A binder for this site on a Bacillus AMP-binding enzyme had to complement a helix, a strand and neighboring loops at once. The surface mixed hydrophobic side chains with polar groups, which are costly to bury unless they find new partners in place of water.

Target sequence: QIKIRGYRVELGEVSNQLLEHKNVQQAVVIDQVDSNGKKFLCAYIVVDDEKVMGSIREYLAQKLPEYMIPQYFVKLEKLPLTPNGKIDRKVLPEPKLIEDDKSLN

Starting nanobody (VHH) sequence: DVQLVESGGGLVQAGGSLGLSCAASGTISSIYAMGWYRQAPGKQREMVATSYSNGSTNYADSAKGRFTISRDNAKNTVYLQMNSLKPEDTAVYYCNYIVNGYDSISAKYWGQGTQVTVSS

Here is the predicted structure of the unmutated complex.
Amino acid sequence: QIKIRGYRVELGEVSNQLLEHKNVQQAVVIDQVDSNGKKFLCAYIVVDDEKVMGSIREYLAQKLPEYMIPQYFVKLEKLPLTPNGKIDRKVLPEPKLIEDDKSLN
Amino acid sequence: DVQLVESGGGLVQAGGSLGLSCAASGTISSIYAMGWYRQAPGKQREMVATSYSNGSTNYADSAKGRFTISRDNAKNTVYLQMNSLKPEDTAVYYCNYIVNGYDSISAKYWGQGTQVTVSS
């Protein structure tokens, strides 16, 4: 459980709602901190239809209050796991770096 | 890992009933949801019924009043009782578990499917 904009958020609730979508096969939601020290949510999802990425935010908006909706959604081919089955955060793409790369080009 | 096996499919006349079951085997940590989906030829897979760990259920409009989902938590088994079957219920029925792992990872497991055919 973490706080986003003063609200308590259980990350597992967000990931479970993502899995309710028929085309989402795996998900994990990671809290991150921006350069101003504000927390935000990033969802890393494995989907079987890439078109889901264009509608997944609206899908969640119908299920969850706004403060629980991740700011970024990142498609992965598979979730990176450590040998003991935990998420390997070191190899997760950072959504801000992807956006910064686009703006620099 | 987790394997799901459906049973109970078959051929039935319209107006009849079938009961499906789906048993999970393997190491299962925390089950968030157990459910049934179906896929008719040429159509996309659609939700039929879902049973949540908090005891709530959700049914597709096409299933309400005719189908009942239930579960046996001790056996990690979910059931679908289908009554008043119609030819449009003909499909491959898949069970589906949503399981929580470490770090609040959510993952979906599917069975291989069982054919339900409703003749007129």

Residues are numbered sequentially along each chain, without an antibody numbering scheme. All structures and binding effects were computed rather than measured, and may be mistaken.

## Step 1: Ile98Pro

Ile98, in the binder's CDR3 loop, rested against the target's Leu19. Replacing it with proline made predicted binding far weaker, and no reliable complex emerged. Proline restricts the backbone and lacks an amide hydrogen, so it may have distorted the base of the loop.

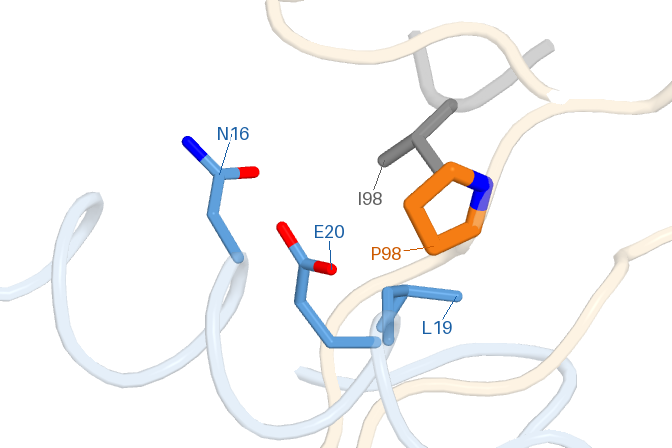
Ile98Pro near target Asn16, Leu19 and Glu20, with the old side chain gray, the new one orange and target residues blue. Each close-up shows one of several predicted models, with close polar atoms joined by dashes; only those that persist from model to model count as bonds in the text.

## Step 2: Tyr102Asp

CDR3's Tyr102, which lay against target Gly85 and Lys86, became aspartate. The modelled interface deteriorated sharply. Asp102 only grazed Lys86, and binder Asp103 also lost its packing there, suggesting that a ring covering this loop mattered more than a complementary charge.

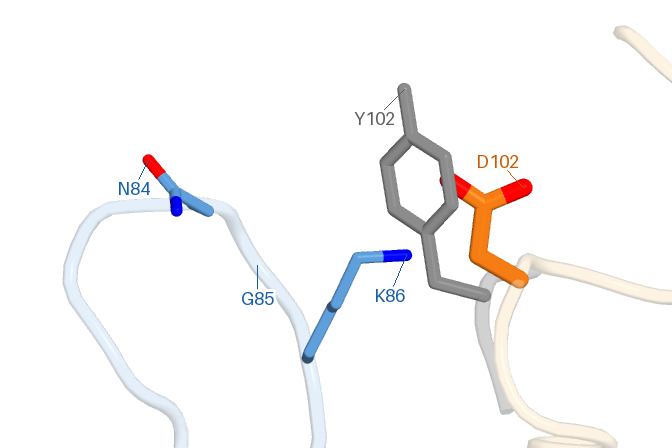
Tyr102Asp beside target Asn84, Gly85 and Lys86.

## Step 3: Asn100Thr and Lys108Val

Two CDR3 residues changed together. Asn100 had hydrogen-bonded to target Asn16, and Lys108 to the backbone of target Leu19, His21 and Val24. The pair was computed to be unfavorable. Threonine preserved the Asn16 bond, and valine still touched target Leu19 and Gln25, but the lysine side chain's hydrogen bonds vanished. That loss was the likelier cause, although neither mutation was isolated.

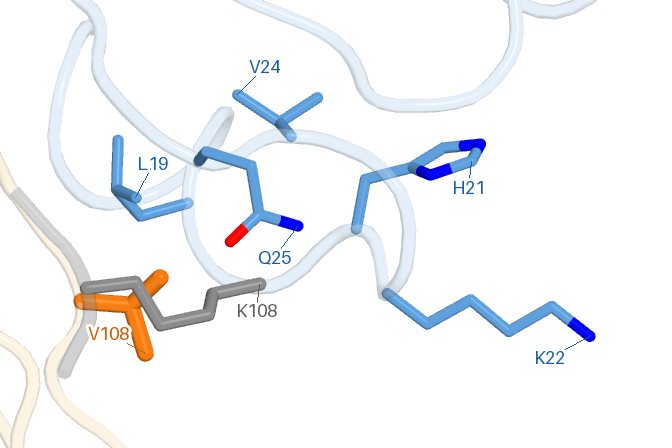
Lys108Val among target Leu19, His21, Val24 and Gln25.

## Step 4: Ser106Gln

Glutamine replaced CDR3's Ser106, which hydrogen-bonded to target Ser15 and Asn16, touched Leu19 and paired its backbone with Ala27. The mutation was predicted to impair binding severely, leaving the binder's placement uncertain. The longer side chain probably lacked room between helix and strand.

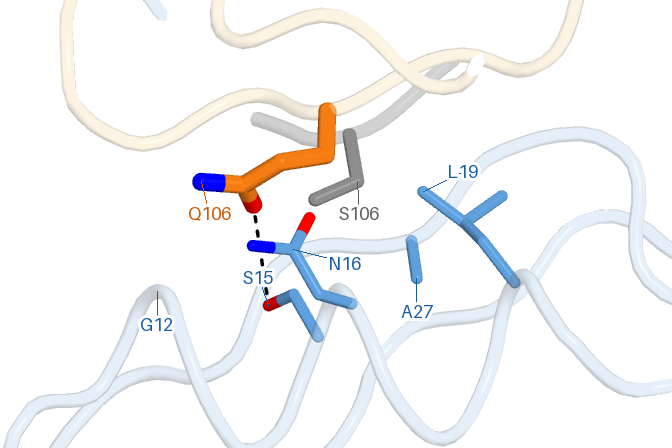
Ser106Gln with target Ser15, Asn16, Leu19 and Ala27.

## Step 5: Tyr32Met and Tyr52His

Tyr32 in CDR1 and Tyr52 in CDR2 both hydrogen-bonded to target Glu20, and Tyr32 also leaned on Asn16. With methionine and histidine in their places, predicted binding was much weaker. No dependable structure showed which mutation was responsible, and the starting sequence remained the best design so far.

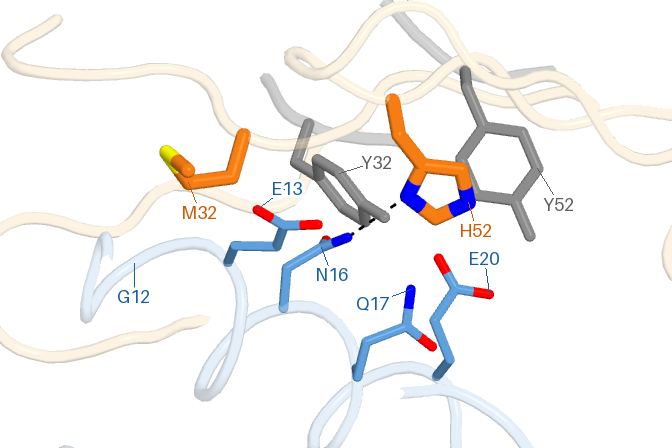
Tyr32Met and Tyr52His near target Asn16, Gln17 and Glu20.

## Step 6: Tyr52Phe

This mutation removed only the hydroxyl through which binder Tyr52 bonded to target Glu20. Predicted binding was stronger, and Phe52 was carried forward. The ring still lay against Glu20, so the hydrogen bond may not have repaid the cost of stripping water from its partners.

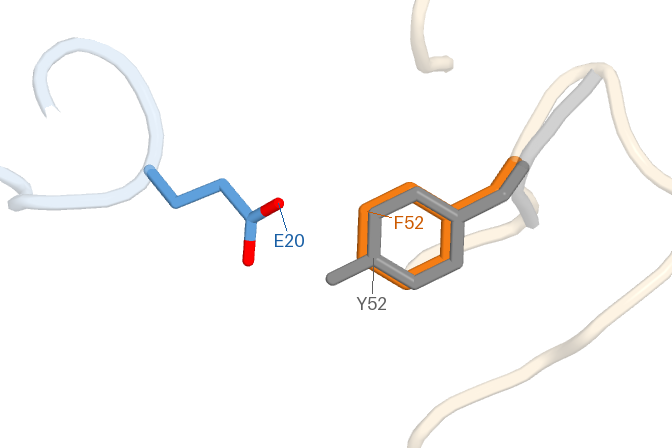
Tyr52Phe beside target Glu20.

## Step 7: Lys108Arg

Binder Lys108, which reached the backbone of Leu19, His21 and Val24 at the end of the target helix, became arginine. The modelled interface improved, and Arg108 joined Phe52 in the best design so far. Arginine kept those bonds and added packing against target Lys22, although framework Gln44 lost its bond to that residue. The broad guanidinium group probably suited the clustered carbonyl oxygens.

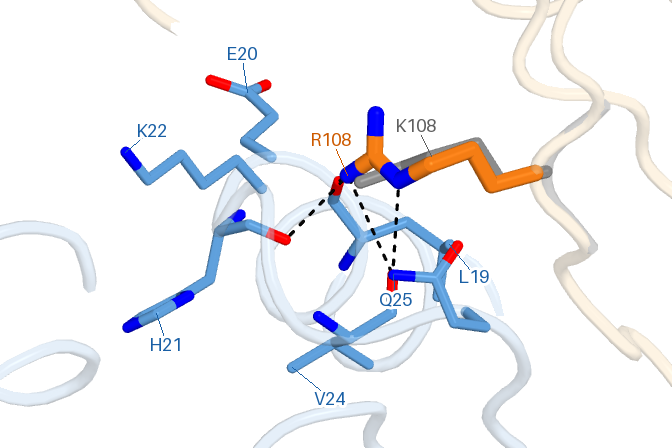
Lys108Arg among target Leu19, His21, Lys22 and Val24.

## Step 8: Ile98Leu and Arg108Lys

Binder Ile98 and Arg108, both touching target Leu19, became leucine and lysine. The combination was computed to be strongly unfavorable. Leu98 still met Leu19, while Lys108 gave up target Lys22. Merely undoing the previous gain seemed insufficient to explain this, so isoleucine's branching may have mattered in a way the contacts did not reveal.

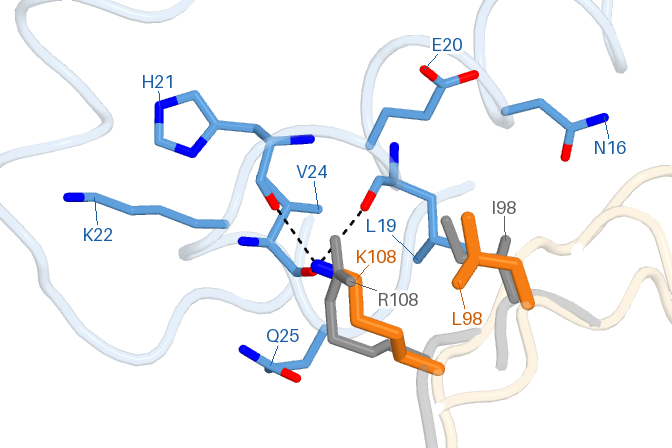
Ile98Leu and Arg108Lys around target Leu19, Glu20 and Lys22.

## Step 9: Ser106Tyr

Tyrosine was introduced where binder Ser106 nestled against target Ser15, Asn16 and Leu19. Predicted binding became far weaker, with no credible bound arrangement. As with glutamine, crowding was the likely explanation.

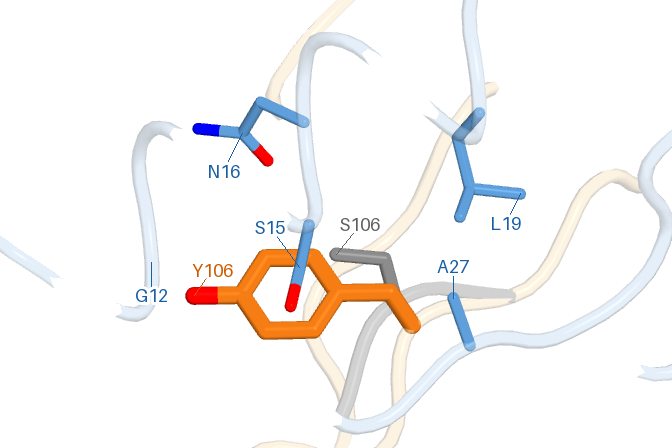
Ser106Tyr with target Ser15, Asn16, Leu19 and Ala27.

## Step 10: Ser106Asp

The same serine, a hydrogen-bond partner of target Ser15 and Asn16, next became aspartate. This was predicted to impair binding. Asp106 held on to Ser15 and Ala27 but lost Asn16 and Leu19, and binder Tyr102 no longer lay against target Gly85 and Lys86. Accommodating a larger, charged group apparently shifted CDR3.

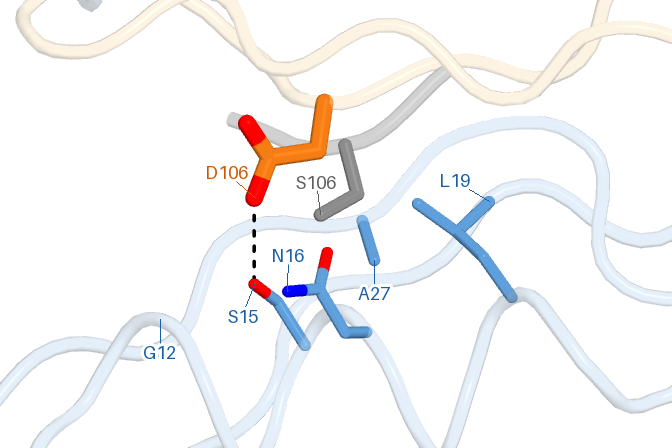
Ser106Asp with target Ser15, Asn16, Leu19 and Ala27.

## Step 11: Asp103Tyr

CDR3's Asp103 touched target Lys86 and hydrogen-bonded to the backbone of Ile87. With tyrosine there, the modelled interface deteriorated greatly. Tyr103 still met Lys86, but the Ile87 bond and binder Tyr102's packing disappeared, and a new bond from binder Tyr32 to target Gln17 did not compensate. Aspartate probably pinned this stretch of loop in place.

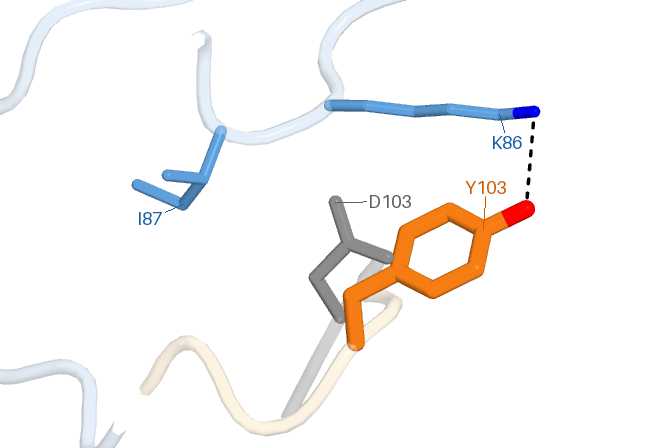
Asp103Tyr beside target Lys86 and Ile87.

## Step 12: Ile98Phe

Phenylalanine put a larger hydrophobic group where binder Ile98 met target Leu19. The mutation was computed to be highly unfavorable, and the complex could not be modelled reliably. Together with the proline and leucine variants, this suggested a need for isoleucine's particular shape.

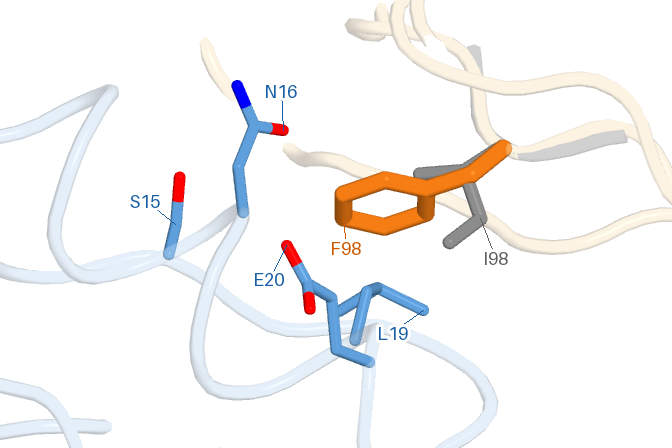
Ile98Phe near target Ser15, Asn16, Leu19 and Glu20.

## Step 13: Ala107Ile and Arg108Lys

CDR3's Ala107, which only brushed target Leu19, Gln25 and Gln26, became isoleucine, while Arg108, lying against target Lys22, reverted to lysine. Predicted binding was essentially unchanged, and neither mutation was kept. Ile107 gained packing against Gln26, Lys108 lost it against Lys22, and framework Gln44 regained its Lys22 bond. Since lysine alone had been less favorable than arginine, isoleucine probably made up the difference.

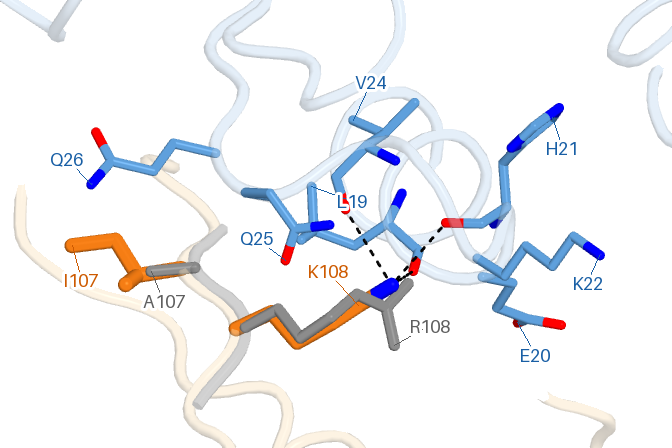
Ala107Ile and Arg108Lys near target Leu19, Lys22, Gln25 and Gln26.

## Step 14: Arg108Val

Valine replaced binder Arg108, the hydrogen-bond donor to target Leu19, His21 and Val24. Predicted binding was much weaker, and no trustworthy complex was obtained. As in step 3, a short nonpolar side chain presumably left those backbone carbonyls unsatisfied.

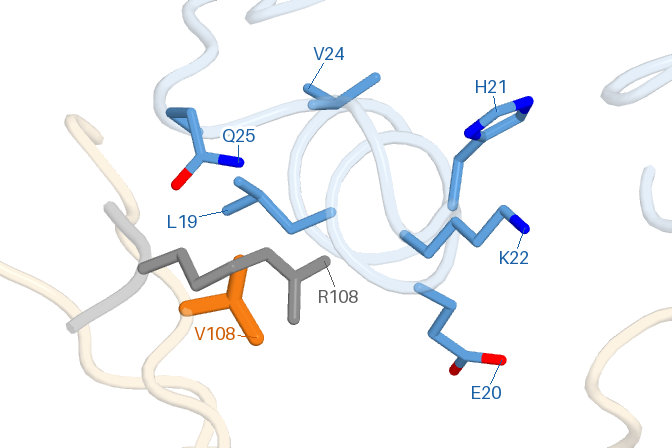
Arg108Val among target Leu19, His21, Lys22 and Val24.

## Step 15: Ser106Ala and Ala107Ile

Binder Ser106, bonded to target Ser15 and Asn16, became alanine, and its loosely engaged neighbor Ala107 became isoleucine. The pair was predicted to improve binding, and both entered the best design so far. Ala106 lost the hydroxyl's bonds but retained packing against Ser15 and Leu19 and backbone pairing with Ala27, while Ile107 reached target Gln26. Small size thus seemed more important than polarity at position 106, although alanine's own contribution was not isolated.

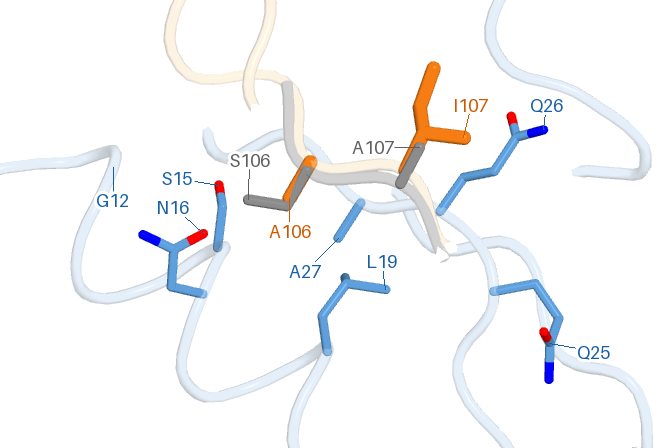
Ser106Ala and Ala107Ile with target Ser15, Leu19, Gln26 and Ala27.

## Step 16: Ser104Trp and Ile107Tyr

Aromatic residues replaced CDR3's Ser104, which touched target Leu11, and Ile107, which touched Gln26. The computed effect was about neutral, so the pair was not adopted. Trp104 kept Leu11 and a backbone bond to target Ser15 while adding Gly12, and Tyr107 stayed against Gln26. Both positions apparently had room for bulk, without a net benefit.

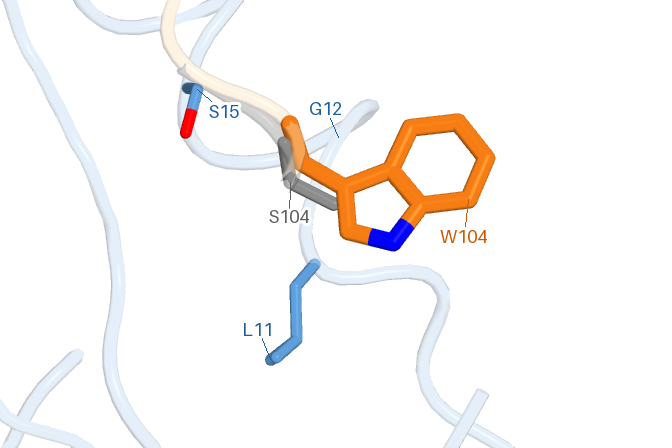
Ser104Trp beside target Leu11, Gly12 and Ser15.

## Step 17: Tyr32Asn and Tyr102His

Binder Tyr32, against target Asn16 and Glu20, became asparagine, and Tyr102, against Gly85 and Lys86, became histidine. The modelled interface deteriorated. His102 preserved its packing and added a bond to the backbone of target Asn84, whereas Asn32 retained only Asn16. Losing Glu20 was a plausible cause, but either mutation could have contributed.

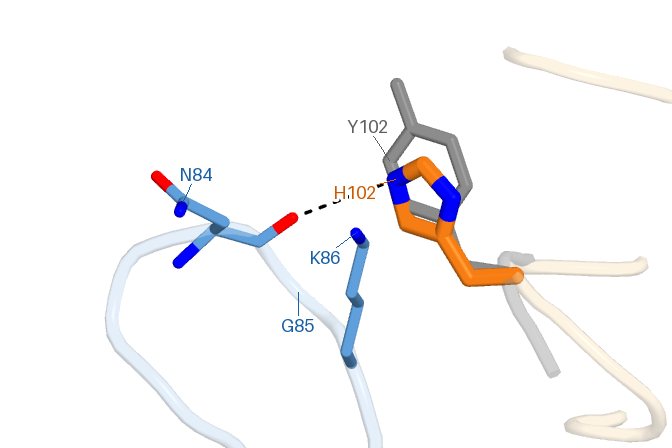
Tyr102His beside target Asn84, Gly85 and Lys86.

## Step 18: Ile98Leu and Ala106Tyr

Binder Ile98 and Ala106, both in contact with target Leu19, became leucine and tyrosine. Predicted binding was far weaker, and the binder had no well-defined placement. Tyrosine at 106 had already been very unfavorable alone, so crowding may have sufficed, with leucine possibly adding to the loss.

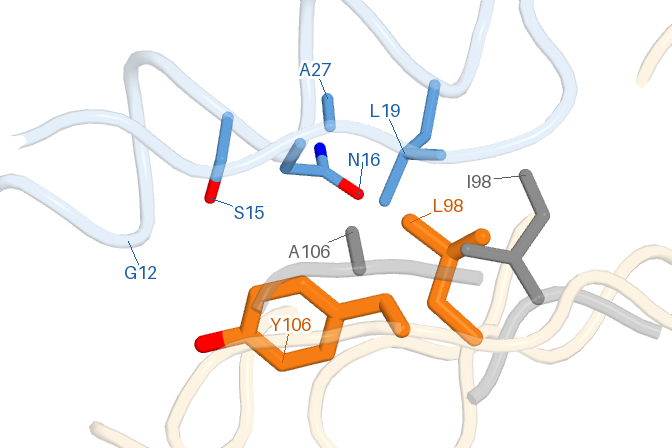
Ile98Leu and Ala106Tyr near target Ser15, Asn16, Leu19 and Ala27.

## The resulting design

The best design overall carried Tyr52Phe, Ser106Ala, Ala107Ile and Lys108Arg. Its predicted binding was far stronger than that of the starting nanobody, and its interface was modelled with confidence.

Final sequence: DVQLVESGGGLVQAGGSLGLSCAASGTISSIYAMGWYRQAPGKQREMVATSFSNGSTNYADSAKGRFTISRDNAKNTVYLQMNSLKPEDTAVYYCNYIVNGYDSIAIRYWGQGTQVTVSS

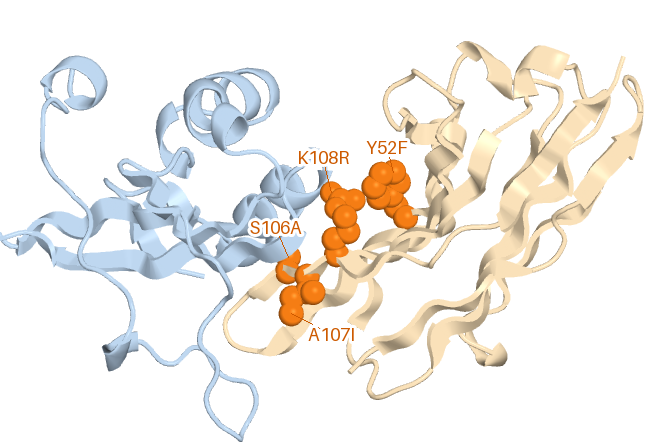
The final complex, with the target pale blue, the binder pale orange and the mutated side chains as orange spheres.

The predictions favored an interface carried mainly by CDR3, with the backbones of binder residues 106 and 108 paired to the target strand. They preferred a small, uncharged side chain at 106, isoleucine at 98 against target Leu19, and arginine at 108 to engage the carbonyls at the helix end. Position 107 appeared to benefit from enough bulk to reach target Gln26. Binder Tyr102 and Asp103 suited the target loop around Lys86, while Tyr32 and Phe52 supplied aromatic packing against target Glu20.

The changes to avoid, by the same predictions, were bulk or negative charge at binder position 106, a reshaped side chain at 98, a short nonpolar residue at 108, and loss of the ring at 102 or the carboxylate at 103.